# Side-chain changes in a nanobody designed against an EVE domain-containing protein

Target, an EVE domain-containing protein from the TACK group: MNYWTLVGTLDNWMIGIERGVWGVRERARPLWGKVQPGDKVVFYAVKTGVLGYGTVEGKFESREPLWPKEKERGEPIWPLRLKIRVEKVFGEPKKKPAKMLVGFAINKLDPETFREIAR

Starting nanobody (both chains are numbered sequentially, without an antibody scheme): QVQLVESGGGSAQPGGSLRLSCAVSGSIYRIFFMGWFRQAPGKQRELVARISNGGAFINYADSVKGRFTISRDNGWNTVYLQSNSLKPEDSAVYYCNVLDVDTRTGRLYSYWGQGTQVTVSS

The predicted pose of the binder on its target:
Amino acid sequence: MNYWTLVGTLDNWMIGIERGVWGVRERARPLWGKVQPGDKVVFYAVKTGVLGYGTVEGKFESREPLWPKEKERGEPIWPLRLKIRVEKVFGEPKKKPAKMLVGFAINKLDPETFREIAR
Amino acid sequence: QVQLVESGGGSAQPGGSLRLSCAVSGSIYRIFFMGWFRQAPGKQRELVARISNGGAFINYADSVKGRFTISRDNGWNTVYLQSNSLKPEDSAVYYCNVLDVDTRTGRLYSYWGQGTQVTVSS
Repeated sequence: MNYWTLVGTLDNWMIGIERGVWGVRERARPLWGKVQPGDKVVFYAVKTGVLGYGTVEGKFESREPLWPKEKERGEPIWPLRLKIRVEKVFGEPKKKPAKMLVGFAINKLDPETFREIAR
Repeated sequence: QVQLVESGGGSAQPGGSLRLSCAVSGSIYRIFFMGWFRQAPGKQRELVARISNGGAFINYADSVKGRFTISRDNGWNTVYLQSNSLKPEDSAVYYCNVLDVDTRTGRLYSYWGQGTQVTVSS
């Protein structure tokens, strides 16, 4: 079981959480390929903080537009998808733990840091 | 059902001030964020300011930073935007936005006010 931080904007997370789906760009394929069903994920919104967490249920590729910028273009921007069971959305966003990496679309997350977020 | 009641819009001179308010009532779970977006003719709706439930996270658009201040009351059902040093570029329809979350299921609900016009003369 691995733990990951998924990074995006608040507006995209509103849709992703509602639909139980996240998407990343083709350049993230190496890390997306390491994510497996059963892995835990943290929802991080840039300039906002940690929104919640969930469990990966599956992976798939899709060219169907889902987020506003994709719908404006008529083509996918984030074709590498994760199906996510949303377990918790916090009543207030949490501050990012200092050691949590957010530099990529998908970041490896330390299990102890995940447990601290999920407490 | 959820109601958003906006007030405080209107006309101002350059350098003037307006205070927008938005009161939220109805069947809400737990407000996650409250704030304002604005839309000028021919432009996309843009974030102006938003504040989290506990007040710990505040975002401002770069164009308003240092001039606008978002705040909320202790009751959590009213959000304010103190809009100082107004410029003609601030002229737009301002929309109150509330993001409500059912923390048991993870569902999010986004509610929008009908909008209030802010006009700053050139």

All structures here are computed, and each effect on binding is a judgment drawn from the predicted interface rather than a measurement.

## Step 1. N53->D + F57->I

The N53->D + F57->I change is predicted to hurt binding, and the starting sequence remains the working design. Both positions lie in the binder's CDR2. N53 forms a backbone hydrogen bond with target E92, while F57 rests against target T48, P93, K94 and K95. The variant has no reliable pose, so its contacts are unknown. Aspartate could be repelled by E92, and isoleucine offers less surface than an aromatic ring, but this step cannot separate the two effects.

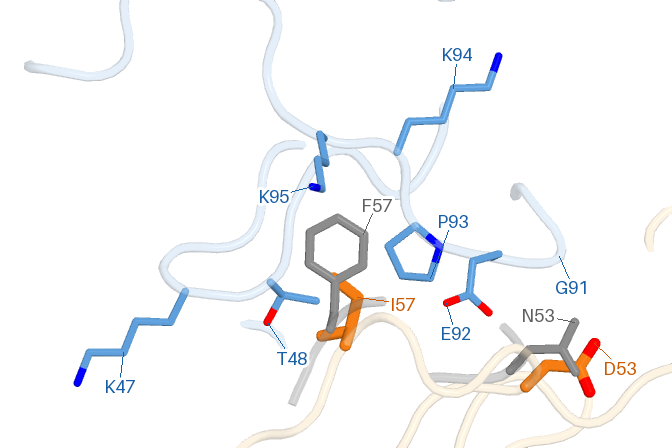
N53->D + F57->I near target T48 and E92 to K95, with old side chains in gray, new ones in orange and target residues in blue. Each close-up shows one of several predicted models, with close polar atoms joined by dashes; some don't hold up in repeat predictions, and the text doesn't count them.

## Step 2. F57->I + L99->V

Relative to the working design, F57->I + L99->V gives a roughly equivalent predicted binder, and the pair is not kept. I57 still meets target T48 and P93 but no longer reaches K94 or K95. In CDR3, V99 retains the contact that leucine makes with target M14. Binder F33 also gains M14, while binder F32 loses target F90, G91 and E92.

Smaller hydrophobic side chains thus seem tolerable here, at least together. This makes D53 the likelier liability in step 1, although it is never tested alone.

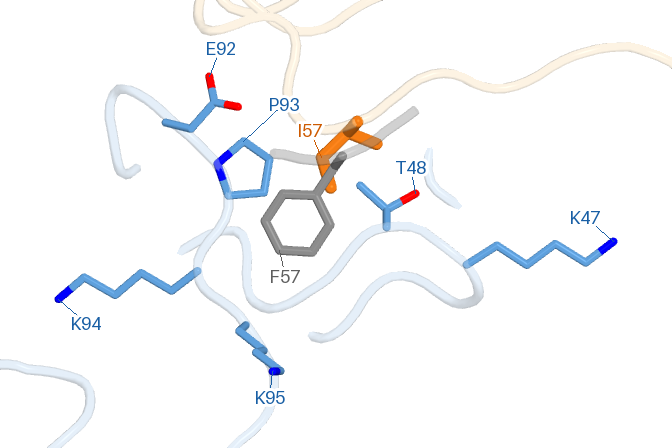
The F57->I change, with target T48, P93, K94 and K95.

## Step 3. R30->K

For the R30->K variant, we would expect weaker binding than for the working design, so arginine stays. R30, in CDR1, lies against G91 in a target loop, and with lysine the complex cannot be modelled with confidence. Because both residues are positive, charge alone does not appear to be enough. The longer reach and flat guanidinium group of arginine may be better suited to the exposed backbone of a glycine.

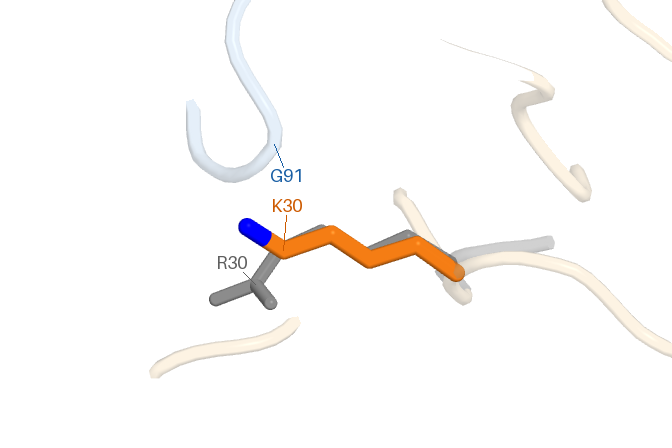
R30->K beside target G91, with the variant overlaid on the working design's pose.

## Step 4. R50->H

R50->H, compared with the working design, is predicted to reduce affinity for the target and is discarded. R50, in CDR2, forms a salt bridge with target D11 and leans against target L10. No dependable pose emerges for the variant. Histidine is shorter and mostly uncharged at neutral pH, so it probably cannot reproduce either interaction in this arrangement.

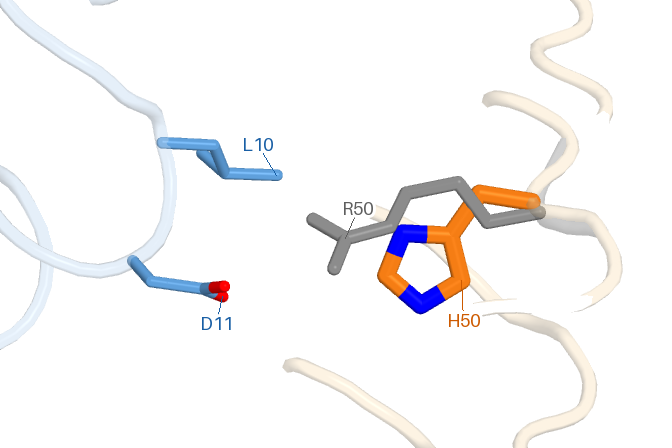
R50->H near target L10 and D11, with the variant overlaid on the working design's pose.

## Step 5. G106->E

With G106->E in place, the binder is expected to underperform the working design, which keeps its glycine. G106, in CDR3, only grazes target I17, V86 and V89, and the variant's placement on the target is uncertain. These neighbors are all nonpolar, so a plausible explanation is that a carboxylate would shed water there without finding a compensating partner.

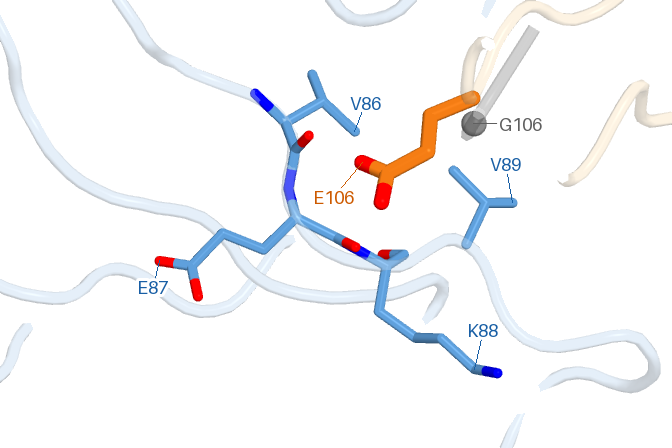
G106->E beside target V86 to V89, with the variant overlaid on the working design's pose.

## Step 6. T103->Y

The T103->Y change seems to do little to predicted binding and is not adopted. T103, in CDR3, sits at the fringe of the target segment from K88 to G91. The variant docks differently, with Y103 in slight contact with target D11. Neither side chain engages the target firmly, and since the whole binder moves, the similar outcome says little about how tyrosine would fit the original site.

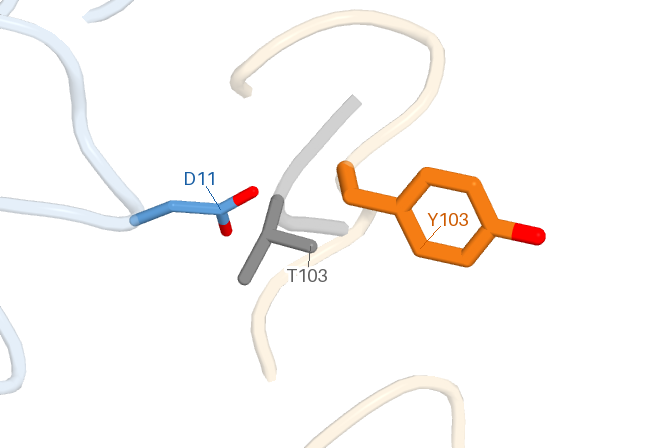
T103->Y near target D11, with the earlier binder overlaid on the variant's pose.

## Step 7. S52->K + F57->W

Relative to the working design, S52->K + F57->W makes a far poorer binder in the prediction, and both changes are dropped. S52, in CDR2, hydrogen-bonds to target E92 and sits against P93, which binder F57 also touches. The variant yields no trustworthy pose. Lysine might in principle pair with E92, but it is much longer than serine, and tryptophan adds bulk beside the same loop. Crowding is a reasonable inference, though it cannot be assigned to either change.

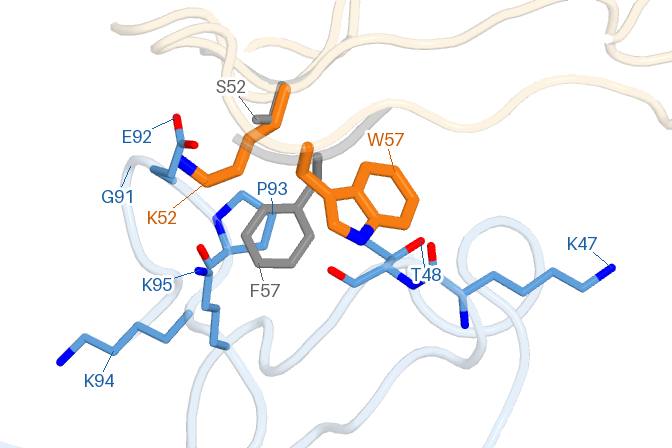
S52->K + F57->W near target T48 and E92 to K95, with the variant overlaid on the working design's pose.

## Step 8. G106->P

For the G106->P variant, we would expect stronger binding than for the working design, and it becomes the new working design. Where glycine makes only glancing contact, the proline ring settles against K88 and V89 on a target strand. Binder L108 also gains V89, while binder F32 gives up V89 and F90.

Proline supplies a compact nonpolar surface, which probably suits this patch better than the absent side chain of glycine or the charge of glutamate. It may also stiffen CDR3.

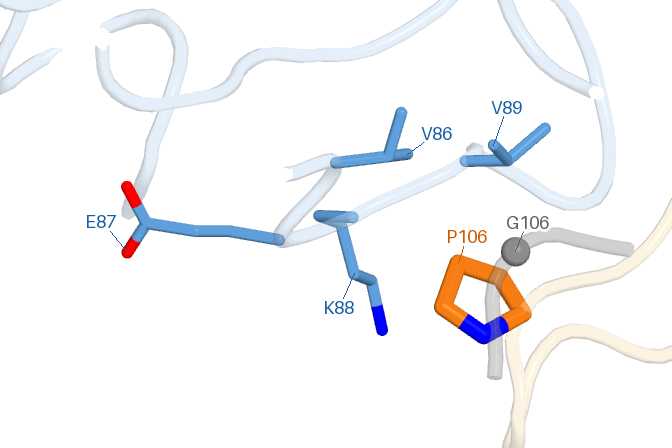
G106->P beside target V86, E87, K88 and V89.

## Step 9. F33->L

F33->L, compared with the working design, is predicted to enhance affinity for the target and is carried forward with P106. In CDR1, F33 spans target L10, T48 and P93, whereas leucine keeps only P93. The surrounding contacts shift as well. Binder F32 regains target F90, V101 reaches G91, and R107 meets E18 on a target helix. Binder R50 loses both L10 and its salt bridge with D11, and L108 loses I17.

The contacts of leucine itself do not explain the gain. A smaller side chain may instead let the binder settle so that CDR1 and CDR3 fit better.

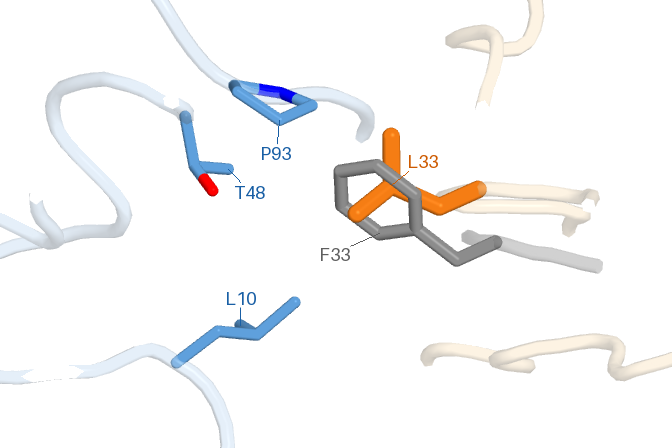
F33->L among target L10, T48 and P93.

## Step 10. F32->H + L33->F

With F32->H + L33->F in place, the binder is predicted to fall far short of the working design, which is retained. F32, in CDR1, covers target L51 and the loop from F90 to P93. Histidine hydrogen-bonds to the backbone of F90 but holds on to only P93 from that broad surface.

Restoring F33 brings back its contacts with target L10, T48 and P93, along with those of binder R50 with L10 and D11. Meanwhile, binder V101 loses G91 and R107 loses its salt bridge with E18. Step 9 implies that the reversion accounts for part of the decline. The remainder may reflect a polar ring being a poor substitute for phenylalanine.

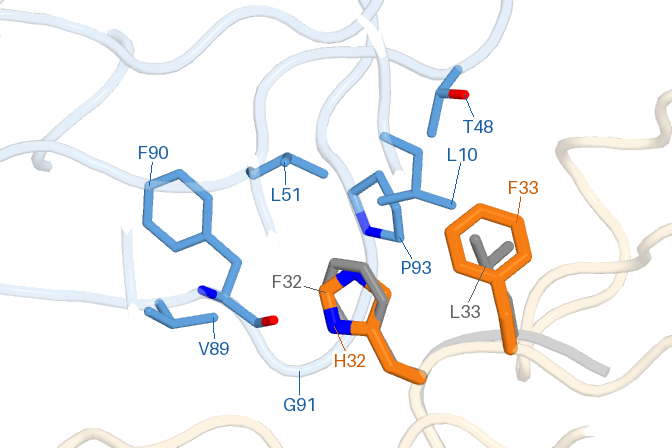
F32->H + L33->F among target L10, T48, L51, F90, G91 and P93.

## Step 11. F32->T + L99->M

The F32->T + L99->M change is predicted to hurt binding badly and is rejected. In the working design, F32 covers target L51 and F90 to P93, and L99 contacts the helix residues L10 and M14. The variant cannot be placed reliably. Threonine is small and polar, so loss of the aromatic surface is the more obvious suspect, in line with step 10. Methionine preserves hydrophobic character at position 99, but its own effect is unresolved.

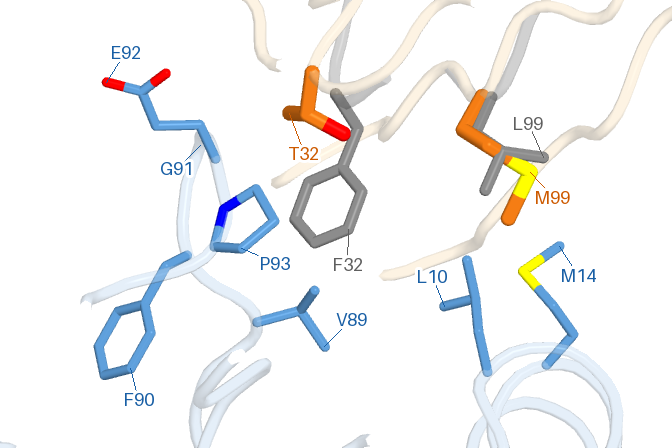
F32->T + L99->M near target L10, M14 and V89 to P93, with the variant overlaid on the working design's pose.

## Step 12. R30->E

Relative to the working design, R30->E is expected to make a much poorer binder, and arginine again stays. R30 here both lies against target G91 and hydrogen-bonds to its backbone, whereas glutamate hardly reaches it. A carboxylate cannot donate a hydrogen bond, and it may also be repelled by nearby target E92. Together with the lysine result, this suggests a specific preference for the shape and donor groups of arginine.

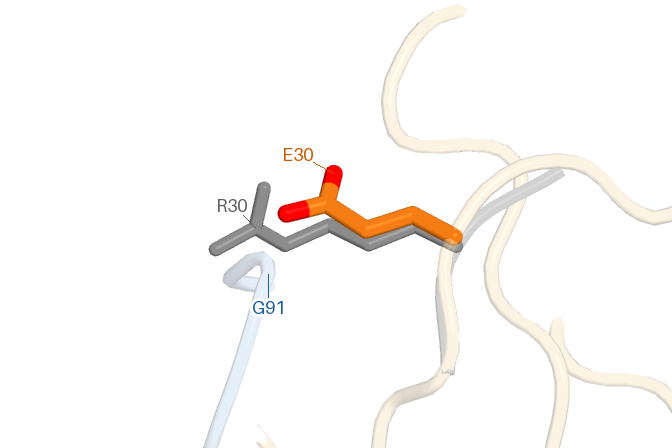
R30->E beside target G91.

## Step 13. N53->S + G54->S

For the N53->S + G54->S variant, we would expect binding to be stronger than that of the working design, and both serines are adopted. Before the change, N53 only brushes target E92, and G54 forms a backbone hydrogen bond with it. Afterwards, each serine engages E92 through both backbone and side-chain hydrogen bonds, and binder S52 fits more closely against it.

Short hydroxyl side chains and backbone amides make good partners for a carboxylate, which probably explains the improvement. The credit belongs to the pair, as neither serine is tested alone.

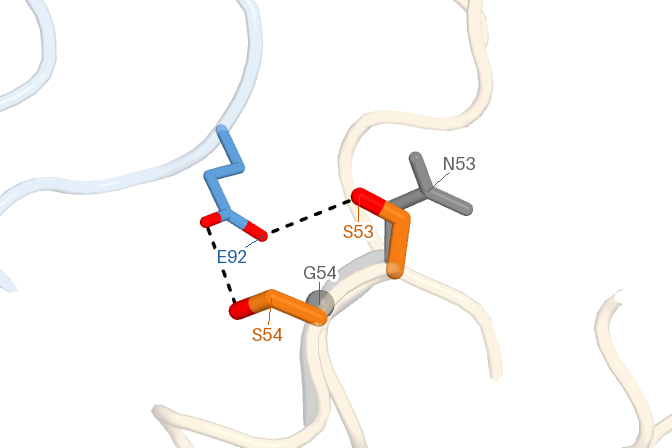
N53->S + G54->S around target E92.

## Step 14. F57->R

F57->R, compared with the working design, is predicted to roughly preserve affinity and is not carried forward. F57 now rests against target K47 and T48. Arginine instead hydrogen-bonds to the backbone of T48 and extends along P93 and K95, while binder R50 regains target L10. One set of contacts appears to offset the other, suggesting that this position does not require an aromatic ring.

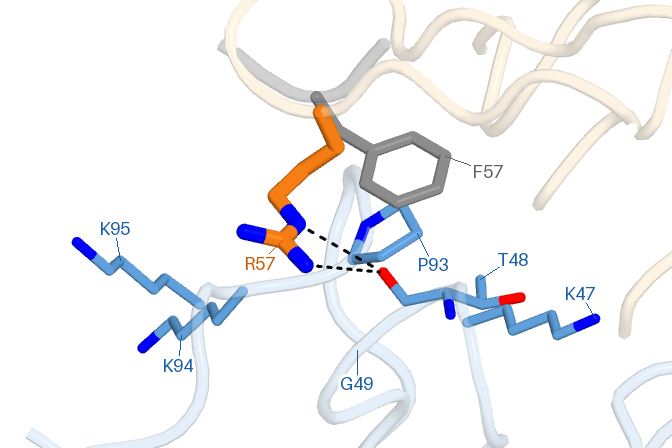
F57->R near target K47, T48, P93 and K95.

## Step 15. L33->Q

With L33->Q in place, the binder is expected to underperform the working design by a wide margin, so leucine is kept. Glutamine loses the contact with target P93 and only skims L10 and T48. In CDR2, S52 loses its hydrogen bond and close contact with target E92, and S53 loses its backbone hydrogen bond to that residue. New contacts of binder R50 with L10, and of F57 with P93 and K94, do not appear to compensate.

Since leucine fares better than both phenylalanine and glutamine, position 33 seems to favor moderate size together with nonpolar character. It may also help to position CDR2 against E92.

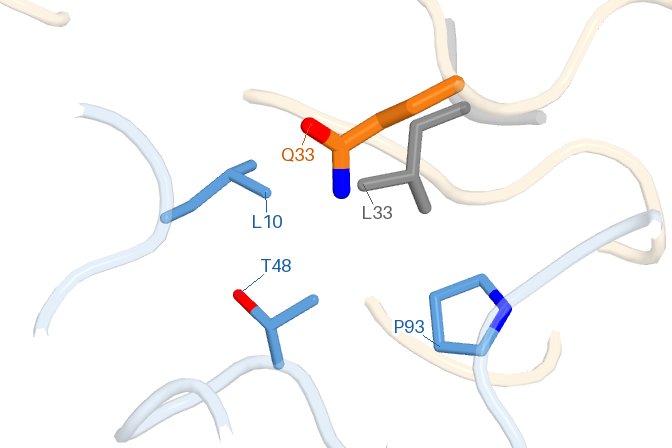
L33->Q among target L10, T48 and P93.

## Step 16. Y109->D

The Y109->D change is predicted to weaken binding greatly and is not kept. Y109, in CDR3, makes only marginal contact with target M14. The variant adopts a different pose, in which aspartate has no consistent target partner. Losing so light a contact does not explain so large an effect. The tyrosine may support the conformation of CDR3, or an added negative charge may be unfavorable on this side of the interface.

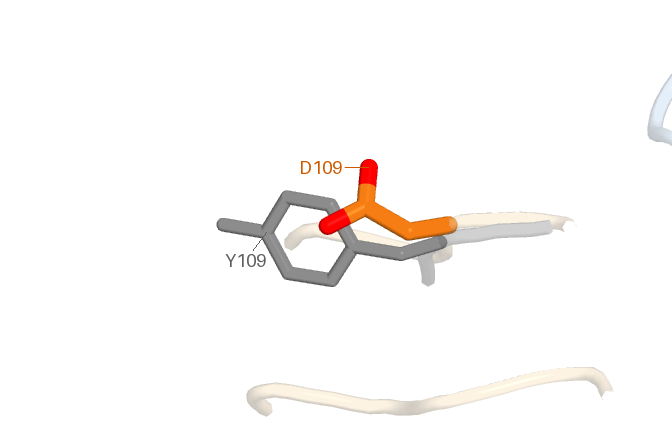
Y109->D, with the earlier binder overlaid on the variant's pose and no target residue close enough to be drawn.

## The resulting design and the target's preferences

The best design overall is that of step 13, which carries F33->L + N53->S + G54->S + G106->P. It is predicted to bind far better than the starting nanobody, and its modelled interface is of moderate confidence.

Final sequence: QVQLVESGGGSAQPGGSLRLSCAVSGSIYRIFLMGWFRQAPGKQRELVARISSSGAFINYADSVKGRFTISRDNGWNTVYLQSNSLKPEDSAVYYCNVLDVDTRTPRLYSYWGQGTQVTVSS

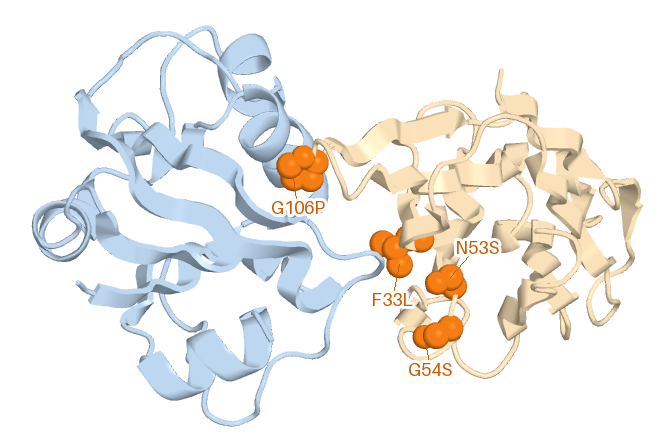
The whole final complex, with the target in pale blue, the binder in pale orange and side chains that differ from the start as orange spheres.

The predictions favor a binder that holds the target loop from F90 to P93 with both CDR1 and CDR2. This means arginine at binder position 30 against G91, phenylalanine at 32 across the loop and L51, and a medium-sized nonpolar residue such as leucine at 33 against P93. Small hydrogen-bond donors at 52 to 54, all serines here, surround target E92.

In CDR3, the favored surface is mostly nonpolar. Proline at 106 fits against target V86, K88 and V89, while binder L99, V101 and L108 together cover target L10, M14, V89 and G91. Binder R107 adds a salt bridge with target E18. Position 57 is more permissive, accepting arginine in place of phenylalanine, or isoleucine when paired with V99.

The predictions disfavor new acidic residues at binder positions 30, 106 and 109, and probably at 53. They also argue against lysine at 30, glutamine at 33, the bulky K52 and W57 pair and, with less certainty, polar replacements for F32. Histidine at 50 is unfavorable in the starting design, although the best design does without the salt bridge from R50 to target D11.